Researcher: The target is dihydrofolate reductase from Burkholderiaceae, an enzyme of folate metabolism. The site combines helical and loop residues, both hydrophobic and charged.

Target sequence: MSTPAISMIVARSRNHVIGKDNQMPWKISADLQFFKKVTMGYPIIMGRKTWESIGRPLPGRRNVVVSRNTNYSAIGAELVGSLDQALELLKEFKRVFVIGGQQLFTQAFPQADELFITEIEIQVDGDTYFEIPDPNDWQEAERILESEGDIQFAYVTLRRKAV

Starting minibinder: MIFFYPFKDPKYQEKFQEIIEKGESKEAIEKLVEEVRKEGVKIDPEAIEFLAKLFEEDPKVYKKLKEAVKIVREMNQ

Computed backbone of the complex, before any changes:
Amino acid sequence: MSTPAISMIVARSRNHVIGKDNQMPWKISADLQFFKKVTMGYPIIMGRKTWESIGRPLPGRRNVVVSRNTNYSAIGAELVGSLDQALELLKEFKRVFVIGGQQLFTQAFPQADELFITEIEIQVDGDTYFEIPDPNDWQEAERILESEGDIQFAYVTLRRKAV
Amino acid sequence: MIFFYPFKDPKYQEKFQEIIEKGESKEAIEKLVEEVRKEGVKIDPEAIEFLAKLFEEDPKVYKKLKEAVKIVREMNQ
């Protein structure tokens, strides 16, 4: 195949917040373990701010950072100039994961095949969001209800409908 | 998306990552934390501990992040 399947993975609040001041507004350990489980062994594609927030390559996965600044240094990761360049670099893989941030998710939506969304049942202030632009294009394939402490959340899998 | 800033200011986060990469001493972490606190920036050890979970499969990085959590907690008291 000349282009890998594209999955996106994100956790968002009830009001669709994914971040505030370059931080996640919540700390849910189960969701971190879910993120590792789903992505382990697959390439992960991220923007510069997401890369800076983790600071090092995540183990067991090929880390690709998208930045328009060709002089940017992402030691331990592979730097490319665009999502399309990331997909060309990774063309031998069956599947890749886009892990954020907001701008990269927006760029990936037209090509994405699968969404892994952790729906967290809290309402929080934020400055970055995850909004599905064409919600009728997506079919819910799975929903798993969970809780950690007082926080309720769900692991939701959406797949792009066949045309 | 998963992201957070343990030190909130990117320049301090970059310095922290250099300490991890070079395997620098506990004293280097202490000095960095003191610099950050002198500028009035509060360091959240819980954010560092949460980040450490992403690196459980890399024992060298995990150990250093857990050391940083202990140091920050002690200095916050």

Modeller: Every structure and binding outcome here is computed, not measured. The binder's N-terminal loop lies by target Met24 and Ser53, helix 1 by target Arg56, and helix 3 against target Leu32, Phe35 and Leu58. Replacements are always in the binder, and each mutant is compared with the reference, the best design so far.

Researcher: What does Ile2→Arg/Phe3→Tyr/Lys8→Gln/Gln17→Met do?

Modeller: It gives a predicted loss. Arg2 forms a salt bridge with target Asp31, but Tyr3 leaves target Thr50 for Gly19, Asn22 and Gln23. Gln8 and Met17 keep their predecessors' contacts. The loop's rearrangement may outweigh the new charge pair.

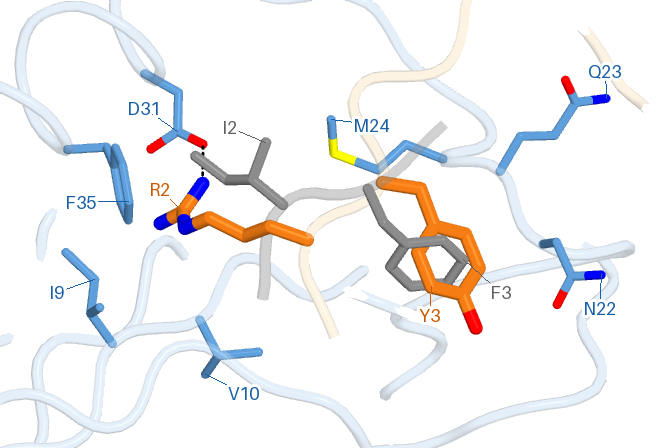
Phe3→Tyr and Ile2→Arg near target Asn22, Gln23 and Asp31, with old side chains gray, new ones orange and target residues blue. These views use one predicted model apiece and draw its polar contacts as dashes; some don't hold up in repeat predictions, and the text doesn't count them.

Researcher: And Phe4→Met/Glu46→Leu/Leu54→Phe/Val61→Thr?

Modeller: That is predicted to bind far worse, with no reliable placement on the target. Binder Leu54 normally nestles against target Leu32, Phe35 and Leu58. A ring might crowd that patch, though any of these replacements could contribute.

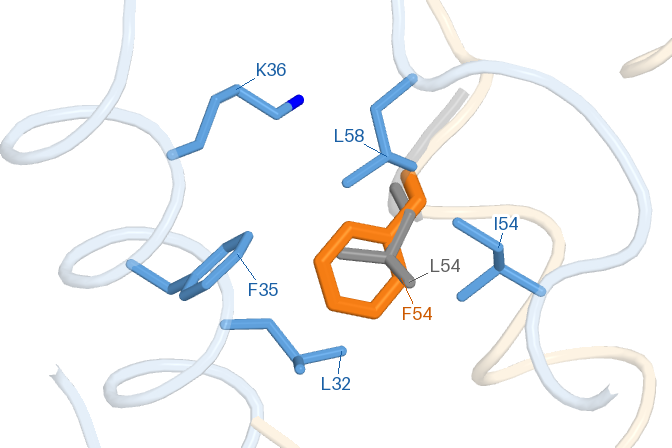
Leu54→Phe beside target Leu32, Phe35 and Leu58.

Researcher: How about Phe3→Glu/Phe4→Ser/Ala47→Tyr?

Modeller: A large predicted loss, and the docking is uncertain. The loop gives up the rings that rest on target Thr50, Ser53, Gln23 and Met24, and polar substitutes probably cover those surfaces poorly.

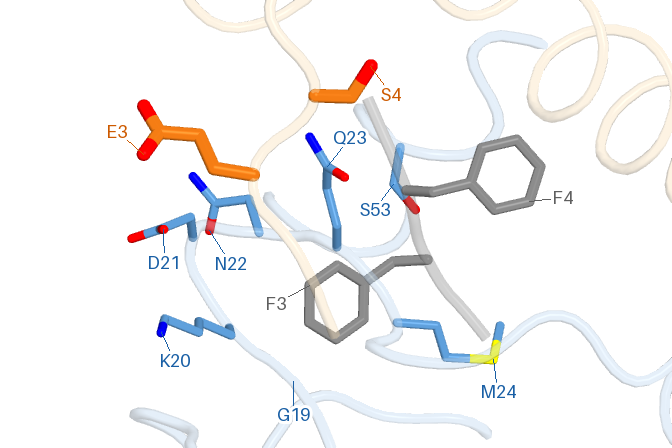
Phe3→Glu and Phe4→Ser overlaid on the reference pose, near target Gln23, Met24 and Ser53.

Researcher: What about Gln17→Phe/Phe50→Trp/Phe55→Ser?

Modeller: It is expected to be a weaker binder. Trp50 adds target Ser29 to its contacts, and Phe17 trades target Arg56 for Ile54. Little Ser55 only grazes target Pro59, abandoning Arg56 and Leu58, which is a plausible cost.

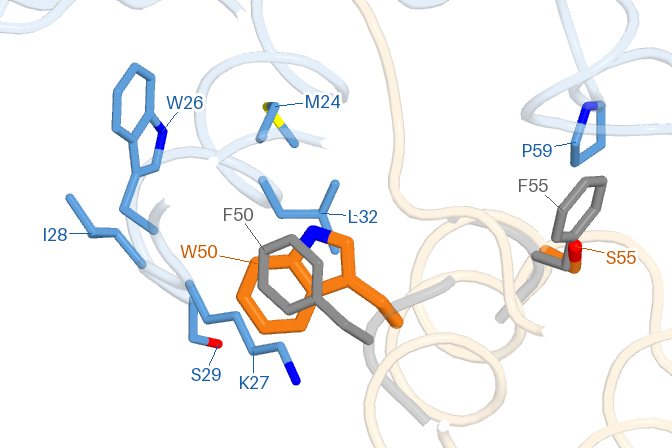
Phe50→Trp and Phe55→Ser with target Lys27, Ile28, Leu32 and Pro59.

Researcher: Suppose we take Met1→Gln/Phe4→Ser/Pro6→Leu/Phe50→Asn?

Modeller: This is far inferior by the score, and no dependable pose emerges. Binder Phe4 covers target Met24, while Phe50 in helix 3 covers target Ile28 and Leu32. Making both small and polar likely sacrifices hydrophobic burial.

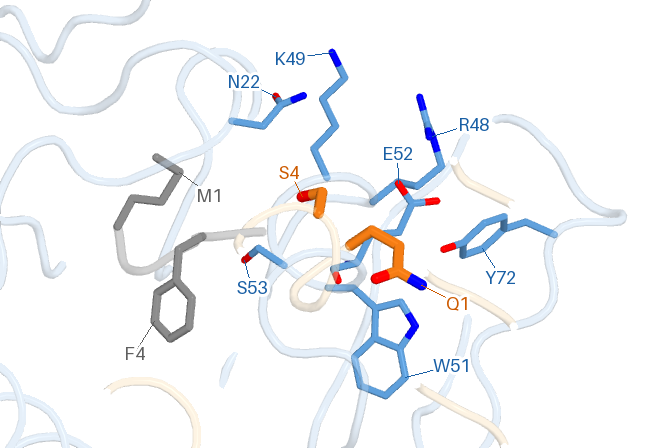
Met1→Gln and Phe4→Ser superimposed on the reference pose, near target Asn22, Lys49 and Ser53.

Researcher: What happens with Ala47→Asp/Leu54→Phe?

Modeller: The pair is predicted to diminish binding sharply. Asp47 gains a salt bridge to target Lys27, and Phe54 extends to target Lys36. However, binder Lys53 loses its hydrogen bond to target Ser29, and binder Glu57 leaves target Pro59. The bulkier ring may displace its neighbours.

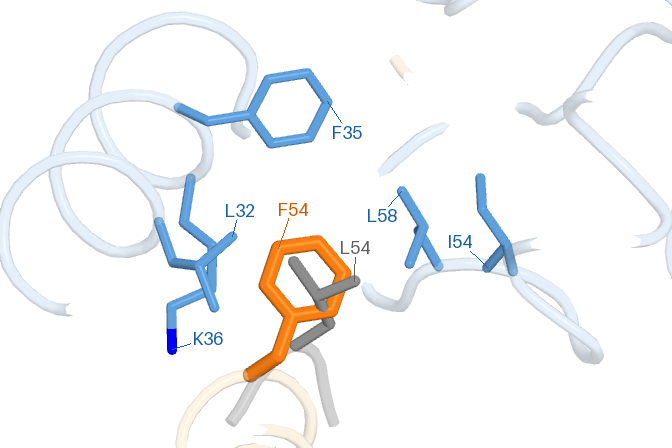
Leu54→Phe among target Leu32, Phe35, Lys36 and Leu58.

Researcher: And Leu51→Val/Phe55→Leu, both in helix 3?

Modeller: The predicted loss is large. Position 51 hardly meets the target either way. Leu55 keeps target Arg56 and Leu58 but exchanges Pro59 for Ile54. A flat ring may suit that surface better, or the β-branched valine may unsettle the helix.

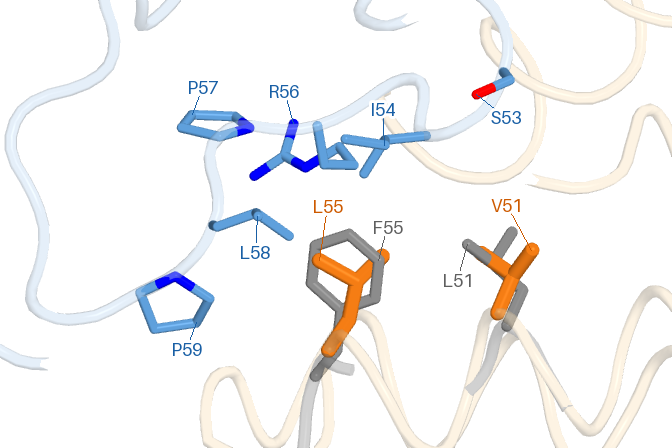
Phe55→Leu and Leu51→Val by target Ile54, Arg56, Leu58 and Pro59.

Researcher: How does Tyr5→Trp/Ile20→Tyr/Glu57→His fare?

Modeller: It is expected to be a much weaker binder, without a trustworthy pose. The replacements remove the tyrosine that hydrogen-bonds to target Glu52, the isoleucine against target Arg56, and an acid paired with target Lys36. Their effects cannot be separated.

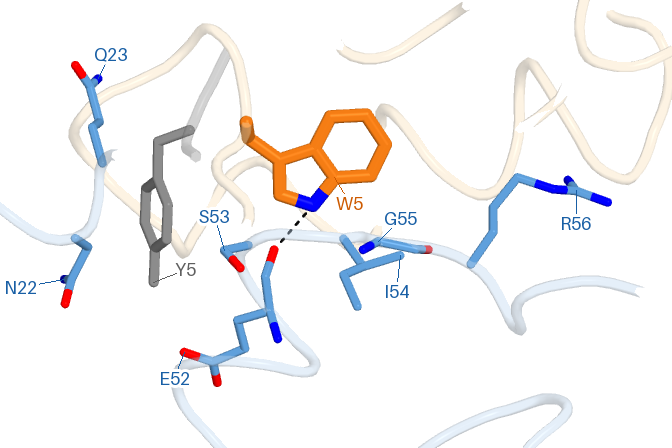
Tyr5→Trp near target Asn22, Glu52 and Ser53.

Researcher: What of Ile20→Glu/Glu21→Leu/Phe50→Met/Glu56→His?

Modeller: Binding is predicted to be far worse, and the arrangement is unresolved. Binder Glu21 and Glu56 form salt bridges with target Arg56 and Lys36, respectively. Removing both could matter, so this says little about Met50 itself.

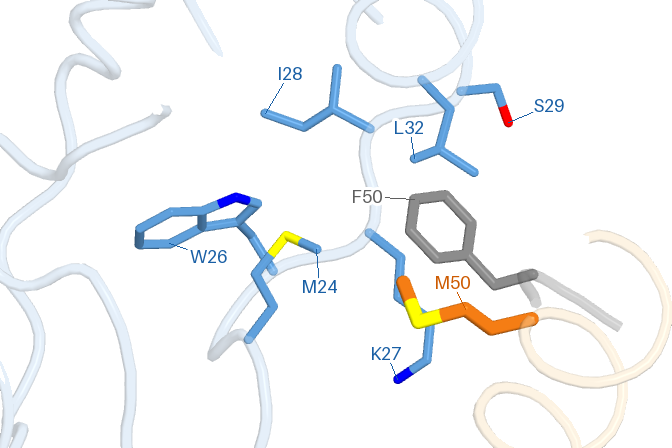
Phe50→Met placed on the reference pose, beside target Lys27, Ile28 and Leu32.

Researcher: And Leu54→Val/Glu57→Tyr?

Modeller: A steep predicted loss, with no convincing docked structure. Valine may be too short to reach target Leu32, Phe35 and Leu58, and tyrosine cannot reproduce the salt bridge to target Lys36.

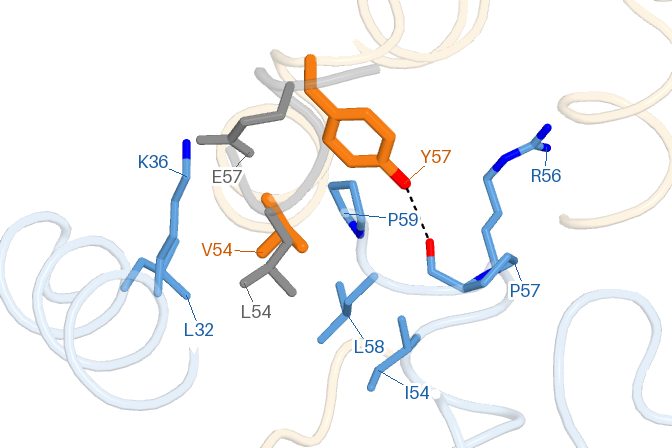
Leu54→Val and Glu57→Tyr near target Leu32, Lys36 and Pro59.

Researcher: What does Ile2→Pro/Phe50→Met do?

Modeller: It is predicted to boost binding and becomes the reference. Whereas Ile2 only skims the target, Pro2 sits against target Ile18, Gly19, Asn22 and Gln23. Binder Met1 gains a backbone hydrogen bond to target Thr50, and Met50 preserves the packing on target Lys27, Ile28 and Leu32. Proline's rigidity may organize the loop, though neither replacement appears alone.

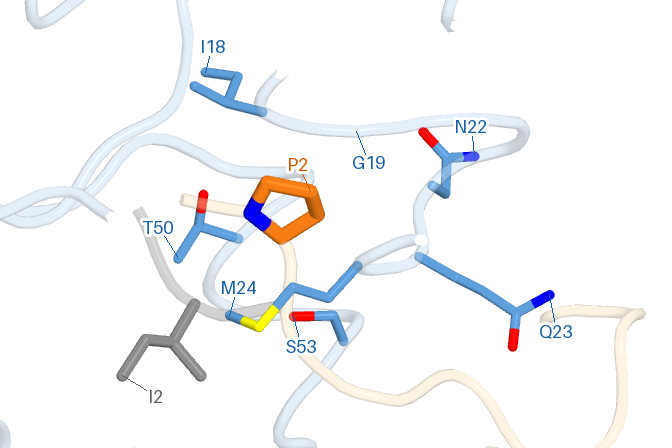
Ile2→Pro near target Ile18, Gly19, Asn22 and Gln23, with the earlier binder overlaid on the mutant's pose.

Researcher: From there, what about Gln13→Tyr/Glu21→Asp/Lys53→Leu?

Modeller: A predicted gain, so all three carry forward. Tyr13 in helix 1 rests on target Ser53 and hydrogen-bonds to its backbone, while Asp21 retains the salt bridge to target Arg56. Leu53 gives up a hydrogen bond to target Ser29 but picks up target Leu32, plausibly extending the hydrophobic face of helix 3.

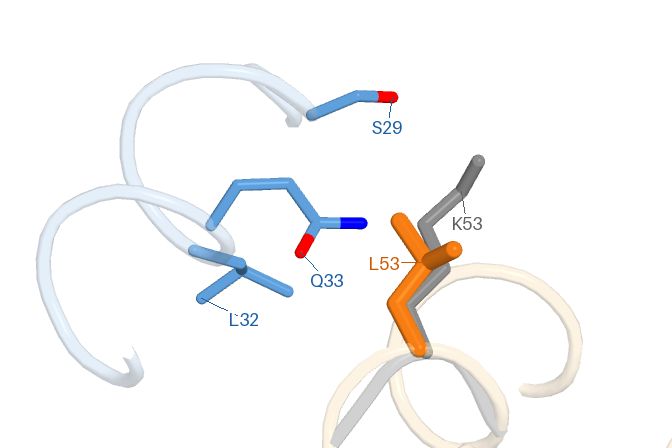
Lys53→Leu beside target Ser29, Leu32 and Gln33.

Researcher: How about Phe4→Tyr/Asp44→Ser/Met50→Glu/Phe55→Leu?

Modeller: That is predicted to diminish binding greatly, leaving its position in doubt. Ser44 cannot form the salt bridge to target Lys27, and Glu50 would put a charge against target Ile28 and Leu32. Either could hurt, obscuring what the other replacements do.

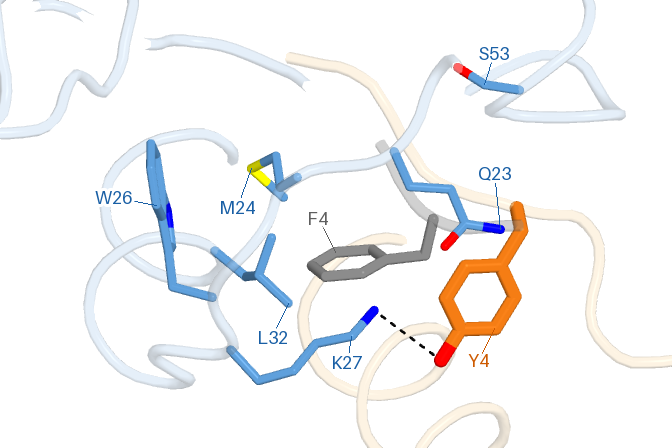
Phe4→Tyr near target Met24, Trp26, Lys27 and Leu32.

Researcher: And Phe4→Val/Asp44→Ile/Leu53→His?

Modeller: It ranks far inferior by the score. Val4 loses the ring's packing on target Met24, Lys27 and Leu32, and Ile44 forfeits the salt bridge to that lysine. His53 keeps a backbone hydrogen bond to target Lys36 but leaves Ser29 and Leu32. Both nonpolar coverage and charge pairing seem to suffer.

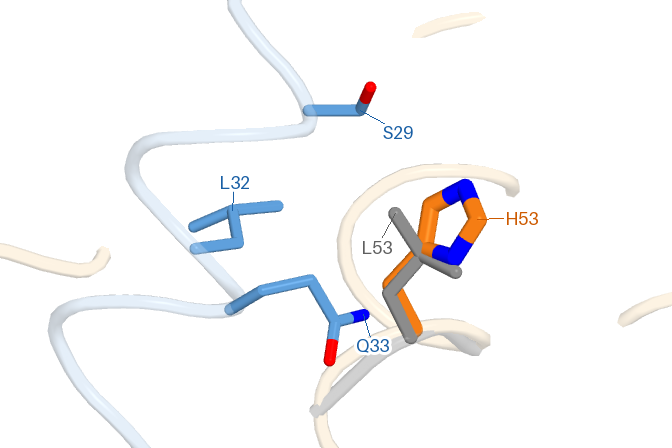
Leu53→His next to target Ser29, Leu32 and Gln33.

Researcher: What comes of Tyr5→Ser/Leu54→Phe?

Modeller: The mutant is predicted to bind much worse. Ser5 holds the backbone hydrogen bond to target Gln23 but loses the ring's packing. Phe54 again reaches target Lys36, while binder Phe3 slips off target Leu32. Every mutant with Phe54 fares badly, which suggests crowding without proving it.

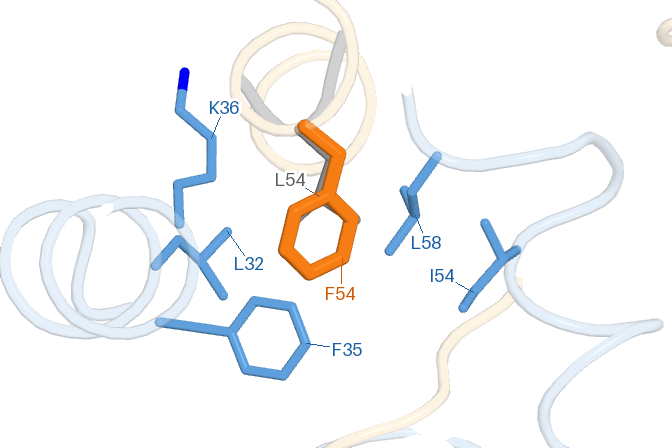
Leu54→Phe against target Leu32, Phe35 and Lys36.

Researcher: Consider Phe4→Ser/Phe55→Ile.

Modeller: Expect a far weaker binder. Ser4 packs only against target Gln23, and Ile55 only against target Arg56. Binder Phe3 also loses target Leu32, Phe35 and its backbone hydrogen bond with Met24, so the rings may help seat other residues too.

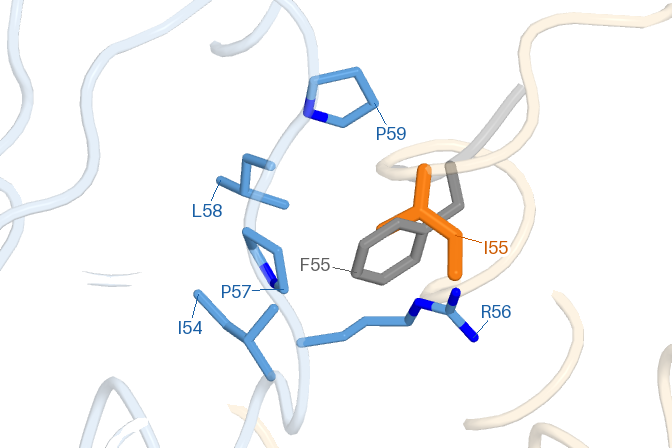
Phe55→Ile by target Ile54, Arg56, Leu58 and Pro59.

Researcher: And Tyr13→Trp/Leu53→Phe/Phe55→Leu?

Modeller: This brings a predicted loss. Trp13 hydrogen-bonds to the backbone of target Glu52 instead of Ser53, and Phe53 shifts from target Ser29 toward Gln33 and Lys36. Leu55 retains only target Arg56, so the larger rings apparently fail to compensate for its lost packing.

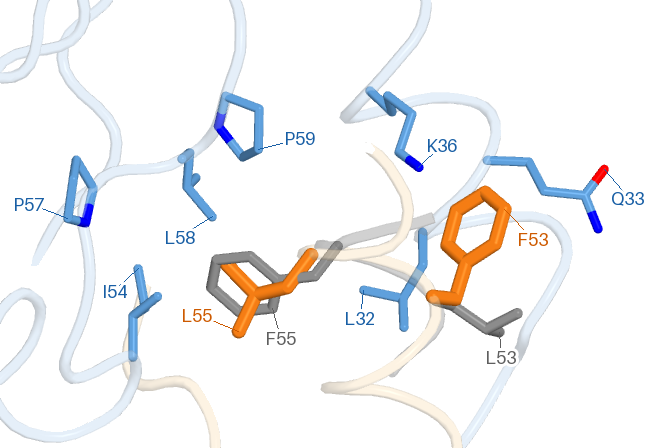
Phe55→Leu and Leu53→Phe with target Leu32, Gln33, Leu58 and Pro59.

Researcher: What about Phe4→Tyr/Gln17→Asn/Val69→Ala/Asn76→Gln?

Modeller: It is expected to be a stronger binder and takes over as the reference. Tyr4 keeps the packing on target Met24, Lys27 and Leu32 and adds a hydrogen bond to the backbone of target Trp26. Asn17 still hydrogen-bonds to target Arg56, and positions 69 and 76 in helix 4 make no lasting target contact. The added hydroxyl is a plausible, unisolated cause.

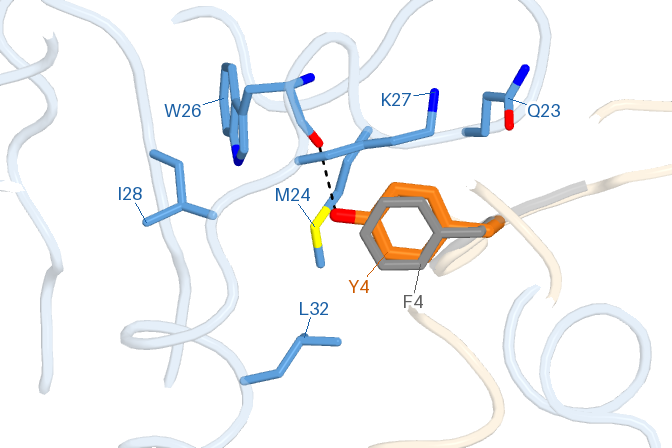
Phe4→Tyr beside target Met24, Trp26, Lys27 and Leu32.

Researcher: And Phe3→Ile/Tyr13→His/Ile20→Tyr/Met50→His?

Modeller: The result is a large predicted loss. Ile3 touches target Ser53 and Ile54 but loses Met24, Leu32, Phe35 and Thr50. His13 disengages, and Tyr20 merely brushes target Arg56. His50 gains a hydrogen bond to the backbone of target Ile28, apparently too little to offset this.

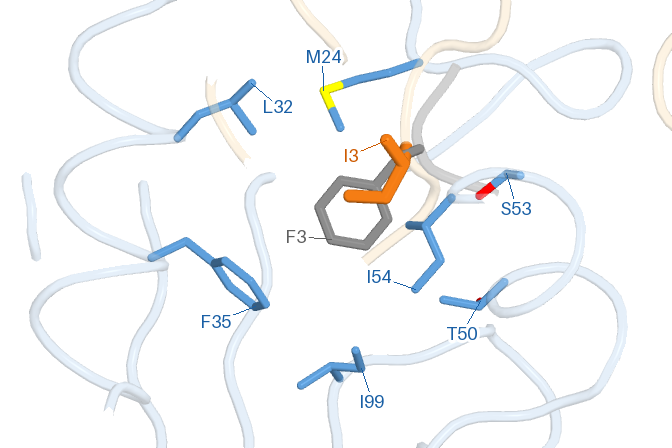
Phe3→Ile among target Met24, Leu32, Phe35, Thr50 and Ile54.

Researcher: Which design is best overall?

Modeller: The one carrying Ile2→Pro/Phe4→Tyr/Gln13→Tyr/Gln17→Asn/Glu21→Asp/Phe50→Met/Lys53→Leu/Val69→Ala/Asn76→Gln. It is predicted to bind far better than the start, with a confidently modelled interface.

Final sequence: MPFYYPFKDPKYYEKFNEIIDKGESKEAIEKLVEEVRKEGVKIDPEAIEMLALLFEEDPKVYKKLKEAAKIVREMQQ

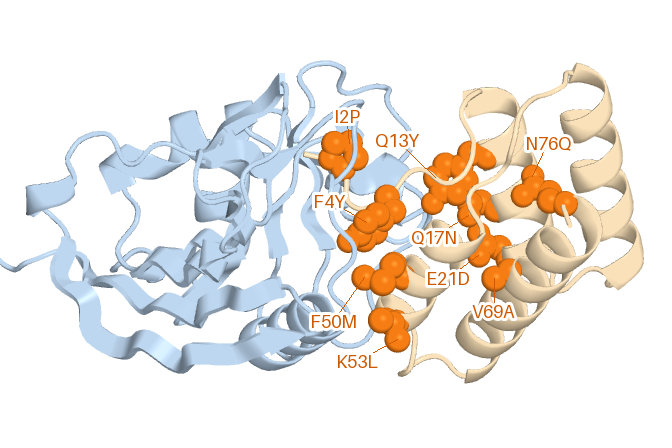
The final complex, with the target pale blue, the binder pale orange and side chains differing from the start as orange spheres.

Researcher: So what does this target want from a binder?

Modeller: The predictions favor two hydrophobic anchors meeting at target Leu32 and Phe35. In the binder's N-terminal loop, that means proline at 2 and aromatic rings at 3 to 5, with Tyr4 also reaching the target's backbone. In helix 3, it means Met50, Leu53 and Leu54, with Phe55 against target Leu58 and Pro59.

Around these, they favor binder Tyr13 at target Ser53 and acids facing the target's basic residues: binder Asp21 for Arg56, Asp44 for Lys27, and Glu56 and Glu57 for Lys36.

They disfavor shrinking the rings at 3, 4, 5 or 55, resizing Leu54, making position 50 polar, or removing those acids. Because replacements always come in groups, these single-position preferences remain inferences.